Designing a minibinder against an alphaproteobacterial histidine kinase

A proline, set in a loop just after a glycine and an aspartate, is the most distinctive residue of this site on a histidine kinase from Alphaproteobacteria. The sequence shown may be a single domain of the protein.

Target: MTPYLPLLSVTVGAILATTGGFISGRLAARVEQRRRARFAATIGREVLASLQHVVVLLNDVHDRGDPFGRLTMRLIRSARREVELYERNREAMFEVGDDELRFQLHDLMTRLAITLDFLIDESQDKESEVARHAVAMAEAFDVFQRHCADIAPMIGRLQRHI

Starting minibinder, 89 residues: MSEEDKEEVKKLLKEYYKLYRELMELARKYSPRLAELLEAIHKEVEEKKRKGELTPSYLRGVISMQKFWMPRMKRREREAEEEEEGEEG

The predicted pose of the binder on its target:
């Protein structure tokens, strides 16, 4: 038995422990990244599902001929609050693992926010002529409804990433 | 305003009156709030007509708004007719 055997064992053990620590650290980081990506997709899906629920109610009220009355505007503001929830979680939303999905989700939420903000602001403007005001509200709501058609497909795409 | 614009206003005004009559009939029956809005707009249209202030852009906007509401009121009418048929059955 040579005096070098204990030293060789310690050296091999240090190499194995270092290698194992590196591999374990890489696996932990990958697992954490996937967890954040699934969480981001879950938040996006939940916000869109809540928003879609509000939009269904909003369209039902509007289709009954409530031309931007109290209930319609309450639902428009409620839809805006759902979009605000997305906006407050935007940093987490960068963790969505598909770049195209992430871009399209952000684009949709931006289009919804802009049209909802316009509807809210226009509803408070008392200086417009009656016809101009009514036309502006109808045109903006029509644009908003067209954007809302993208909600259900986006929910489906986000669900596939959870 | 050009002679082309004056002729376009006449054309658009005919379309406006046709849509107004049809939409108001539905709105009076199914949405009093819409009927009030349409009446207010109609008064504004008649005032601008009297003053010679109608423009093609203004009338196209009003007609676009009428065309936005027309299918919605027709859907409301169908739903009301279906509810009556279901209750009788």

Every structure and every effect on binding described here is a computed estimate, plausible perhaps, but not measured.

The proline is target P67. Its loop follows the helical H62, D63 and R64, and the rest of the site lies between target E129 and Q145. The binder presents its second and third helices and the loop residue S31. Each mutant is made from the working design, the best so far, and every substitution is in the binder.

Mutant 1. What does L34→S + F68→Q + R75→K do to the starting design? Prediction: It ranks lower. Binder L34 rests against target P67, which serine only grazes. Binder Q68 hydrogen-bonds to the backbone of target A138 but lacks the phenylalanine's contacts with target F141 and D142. Lysine keeps the salt bridge to target D63, so lost nonpolar packing is the likelier cause.

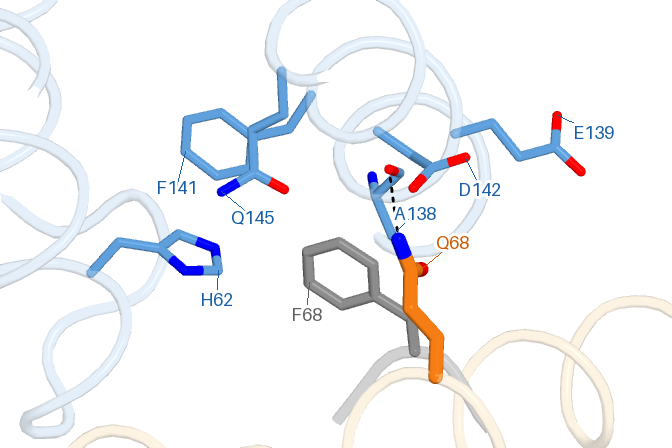
F68→Q near target A138, F141 and D142, with the old side chain gray, the new one orange and target residues blue. Each close-up shows one of several predicted models, with close polar atoms joined by dashes; only those that persist from model to model count as bonds in the text.

Mutant 2. How does L34→T fare alone? Prediction: Predicted affinity is lower. The mutant cannot be placed reliably on the target, so its contacts are unknown. Threonine is shorter and more polar than leucine, and probably a poorer partner for the ring of target P67.

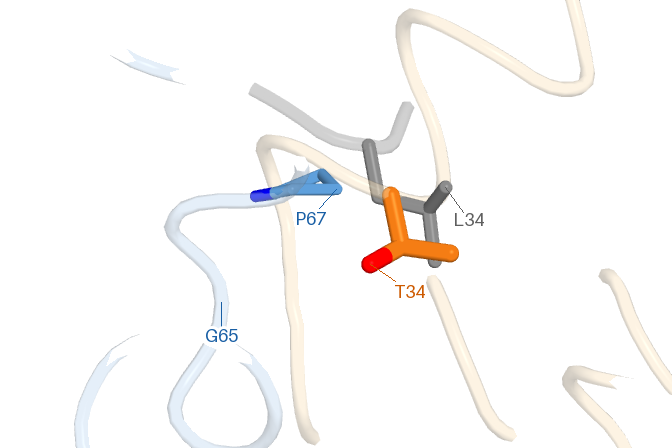
L34→T beside target G65 and P67.

Mutant 3. What follows from S31→A + E44→K? Prediction: The pair ranks far worse, with no dependable binding geometry. Binder S31 hydrogen-bonds to the backbone of target G65, and binder E44 to that of target V130 and A131. Lysine removes a like-charge pairing with target E129, but the backbone bonds may matter more. Neither substitution can be blamed separately.

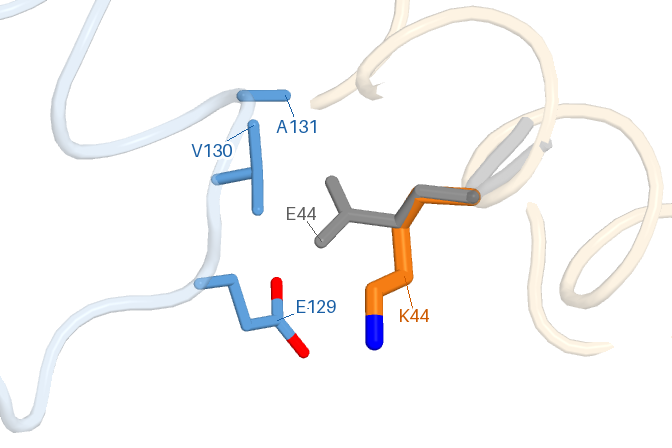
E44→K, overlaid on the working design's pose, with target E129, V130 and A131.

Mutant 4. Where does L34→A + Y58→F + G61→R land? Prediction: It comes out far behind, and its placement is uncertain. Alanine shortens the side chain against target P67, phenylalanine removes a hydroxyl from the ring against target A131, and arginine adds bulk and charge near target V135. Any of these could contribute.

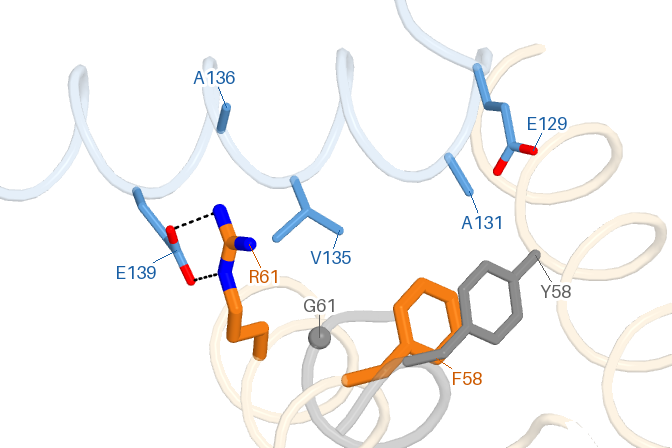
G61→R + Y58→F near target E129, A131, V135 and E139.

Mutant 5. What is the effect of S31→M + E44→Q + M73→Y? Prediction: Predicted affinity is much lower. No trustworthy complex emerges. Methionine lacks the hydroxyl that serine offers target G65, glutamine removes the charge beside the backbone of target V130 and A131, and tyrosine may crowd target D63 to G65, which binder M73 only brushes.

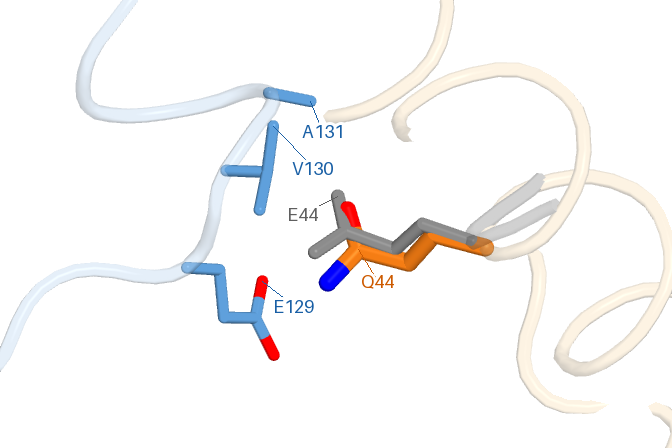
E44→Q, superimposed on the working design's pose, with target E129, V130 and A131.

Mutant 6. How does L37→Y + A40→Y compare? Prediction: It ranks far lower. Binder L37 lies against both target P67 and A134, while binder A40 just reaches target V130. Two large rings may not fit here, though the modelled arrangement is too uncertain to show a clash.

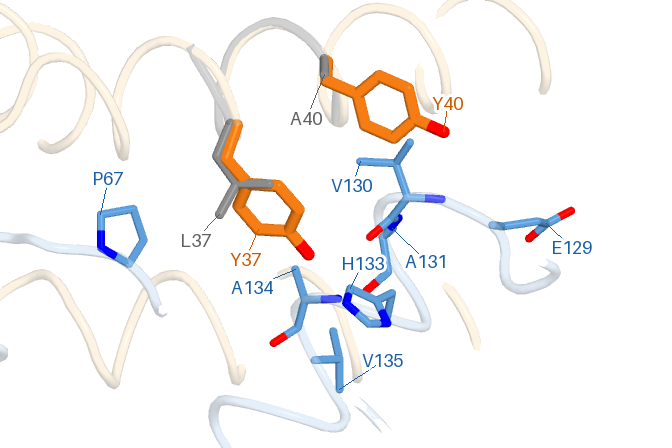
L37→Y + A40→Y, overlaid on the working design's pose, with target P67, V130 and A134.

Mutant 7. What happens with I41→V + E82→A? Prediction: This mutant ranks higher and becomes the working design. Valine keeps isoleucine's contacts with target V130 and A131. Binder E44 gains contact with target V130, while binder W69 loses target G65. Position 82 has no lasting target contact before or after, so a closer fit around the smaller valine is a plausible explanation, though neither substitution is tested alone.

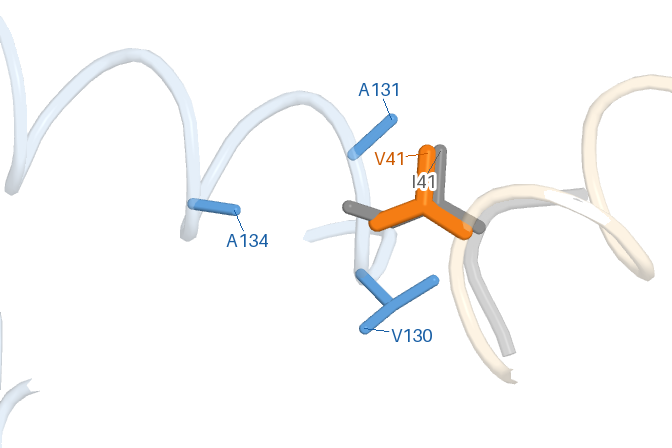
I41→V beside target V130, A131 and A134.

Mutant 8. What comes of R33→V + L34→Y + F68→W? Prediction: It falls far behind the new working design, and its position on the target is unresolved. Valine cannot form arginine's salt bridge to target D66. Tyrosine adds bulk where leucine now only skims target G65 and P67, and tryptophan enlarges the ring against target H62, A138, F141 and D142. Their effects cannot be separated.

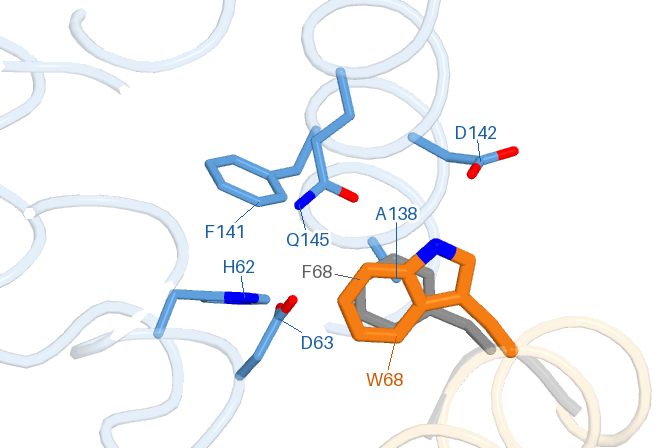
F68→W, laid onto the working design's pose, with target H62, A138, F141 and D142.

Mutant 9. How does M65→I + W69→H perform? Prediction: It ranks worse. Isoleucine retains methionine's contacts with target A134 and V135 and adds A131. Histidine, however, only grazes target P67, whereas tryptophan lies against both it and target H62. Binder V41 also loses target V130. The smaller ring is the likelier source of the loss.

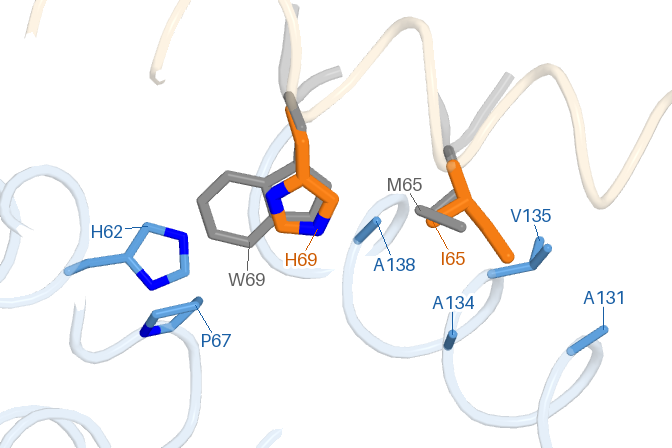
M65→I + W69→H near target H62, P67, A134 and V135.

Mutant 10. What does R33→Q do by itself? Prediction: Predicted affinity is higher, and the substitution is carried forward. Glutamine gives up the salt bridge to target D66 but stays against target P67. Binder W69 gains contact with target G65 and the target's own F68, and binder R72 with target H62. Closer seating around the loop seems to outweigh the charge pair.

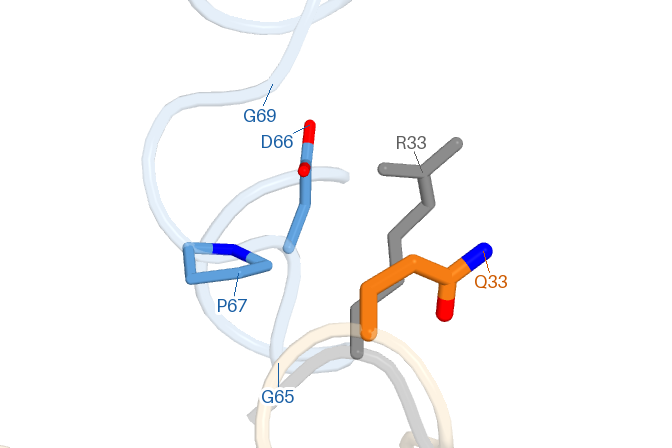
R33→Q beside target G65, D66 and P67.

Mutant 11. Where does L37→S place? Prediction: It ranks much lower. Leucine spans target P67 and A134, whereas serine makes no persistent contact. Binder A40, E44 and W69 also lose packing with target V130, E129 and G65, respectively. Leucine appears to be a nonpolar bridge that steadies both sides of the interface.

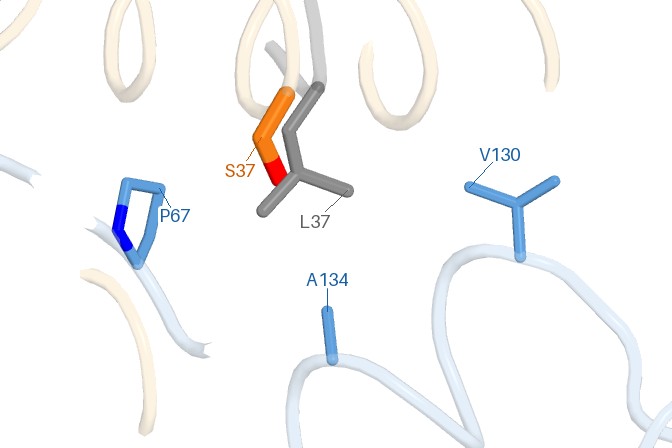
L37→S near target P67, V130 and A134.

Mutant 12. What is the result of L34→K? Prediction: The mutant comes out far behind. Where leucine touches the loop lightly, lysine presses on target P67 and hydrogen-bonds to the backbone of target H62 and D63. However, binder Q33 shifts from target P67 to D66, and binder A40 and V41 lose target V130. The new bonds may come at the price of the wider fit.

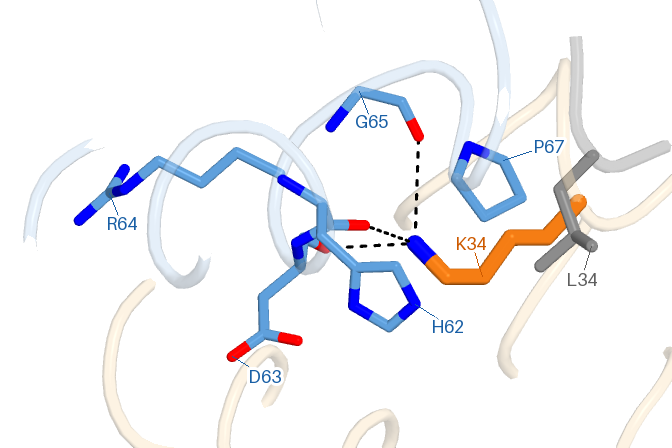
L34→K with target H62, D63, G65 and P67.

Mutant 13. How does L34→T + W69→F + M73→E turn out? Prediction: It ranks far worse, without a reliable placement. Threonine has already ranked lower alone in mutant 2. Phenylalanine shrinks the ring that now covers target H62 and G65 through F68, and glutamate brings negative charge near target D63. All three may contribute.

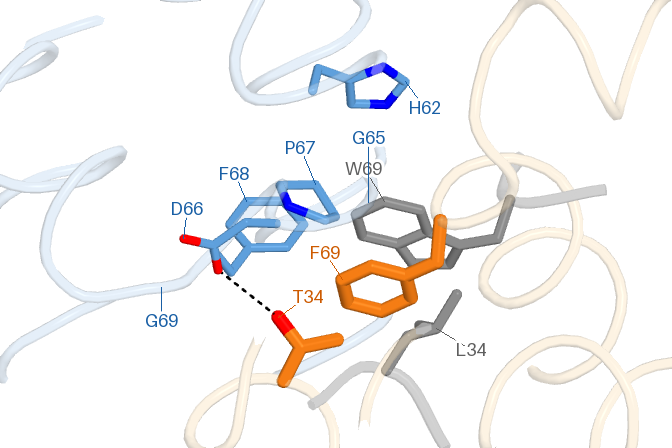
W69→F + L34→T near target H62, G65, P67 and F68.

Mutant 14. What does Y58→E + V62→I + E88→G bring? Prediction: It comes out ahead, and all three substitutions join the working design. Glutamate gives up tyrosine's contact with target A131 and sits near the like-charged target E129, but isoleucine now meets A131, which valine hardly reaches. Binder M65 and R75 gain packing with target A138 and D63, respectively, while binder F68 loses target H62 and binder E79 approaches the like-charged target D63. Position 88 makes no lasting contact. Better packing along the target helix may explain the gain, but no substitution is isolated.

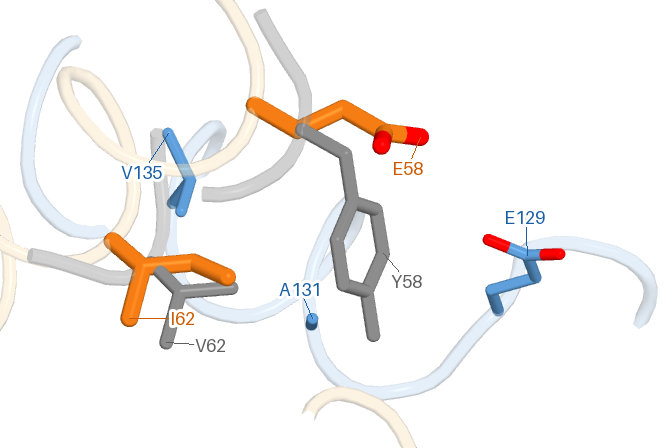
V62→I + Y58→E beside target E129, A131 and V135.

Mutant 15. How does S31→H + L37→M + F68→W fare? Prediction: Predicted affinity is far lower. Histidine trades serine's hydrogen bond to target G65 for bonds to the backbone of target H62 and D63. Tryptophan reaches target H62 and hydrogen-bonds to target D142, and binder E79 gains a salt bridge to target R64. Yet tryptophan leaves target F68 and A138, methionine leaves target P67 and scarcely meets A134, and binder Q33, V41 and W69 each lose packing. The polar gains apparently fail to repay these losses.

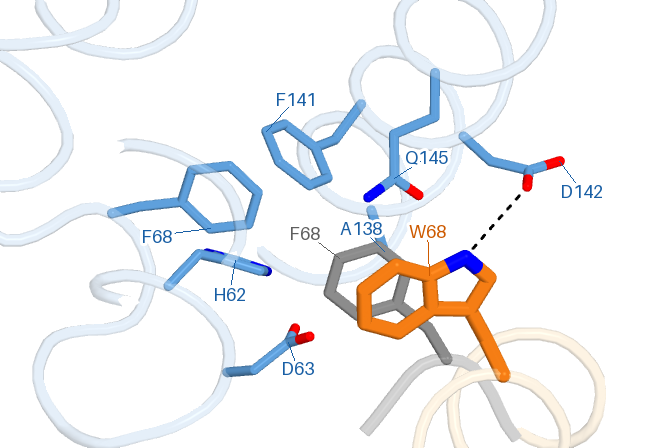
Binder F68→W near target H62, F68, A138, F141 and D142.

Mutant 16. What is the effect of W69→Q? Prediction: It ranks much worse, and no clear binding mode is found. Tryptophan spreads across target H62, G65, D66, P67 and F68. Glutamine presumably cannot replace that broad surface, which also fits the results for mutants carrying histidine or phenylalanine here.

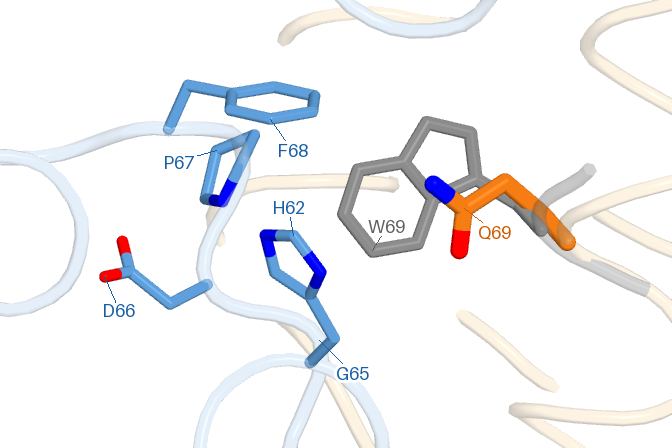
W69→Q, overlaid on the working design's pose, with target H62, G65, D66, P67 and F68.

Mutant 17. What happens with R72→W? Prediction: It comes out far behind, with contacts too uncertain to read. Binder R72 lies against target H62 in the working design, and pairs with target D63 in the starting one. A rigid, neutral ring may suit this spot less well than a flexible, positive side chain.

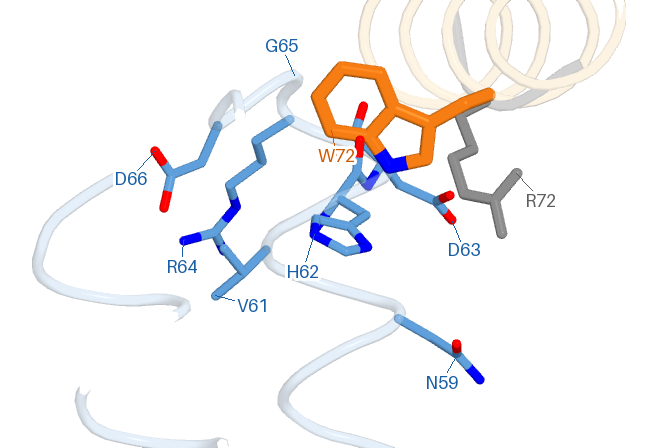
R72→W, superimposed on the working design's pose, with target H62, D63 and R64.

The best design overall is mutant 14, which carries R33→Q + I41→V + Y58→E + V62→I + E82→A + E88→G. It ranks far better than the start, and its interface is predicted with confidence.

Final design: MSEEDKEEVKKLLKEYYKLYRELMELARKYSPQLAELLEAVHKEVEEKKRKGELTPSELRGIISMQKFWMPRMKRREREAEAEEEGEGG

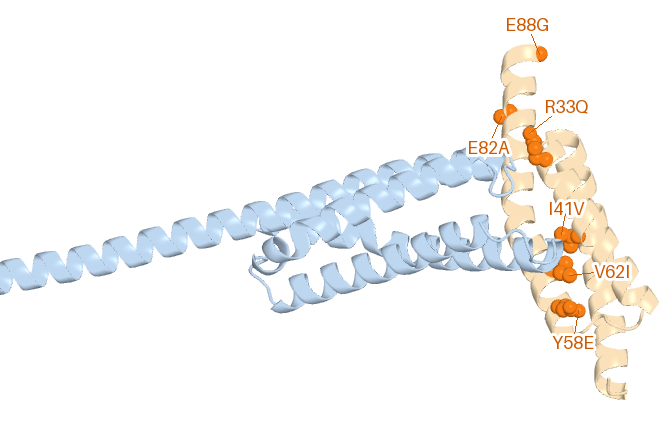
The final complex, with the target pale blue, the binder pale orange and side chains that differ from the start as orange spheres.

Against this target, the predictions favor close, largely nonpolar cover of the P67 loop and the helix beginning at V130. Single substitutions give the clearest support for four binder residues: leucine at 37 bridging loop and helix, a broad tryptophan at 69 over the loop, leucine at 34 beside it, and arginine at 72 against target H62. At binder position 33, neutral glutamine is preferred to arginine.

Along the target helix, the favored design uses aliphatic binder V41, I62 and M65 and aromatic F68. It keeps backbone hydrogen bonds from binder S31 and E44, and salt bridges from binder K48 and R75 to target E129 and D63, although none of these positions is tested alone.

The predictions argue against small or polar replacements at binder positions 34, 37 and 69, and against tryptophan at 72. Larger rings at 34, 37, 40 and 68 also look unfavorable, but appear only in combinations. New hydrogen bonds and salt bridges are not favored when they displace the packing around target P67 and V130.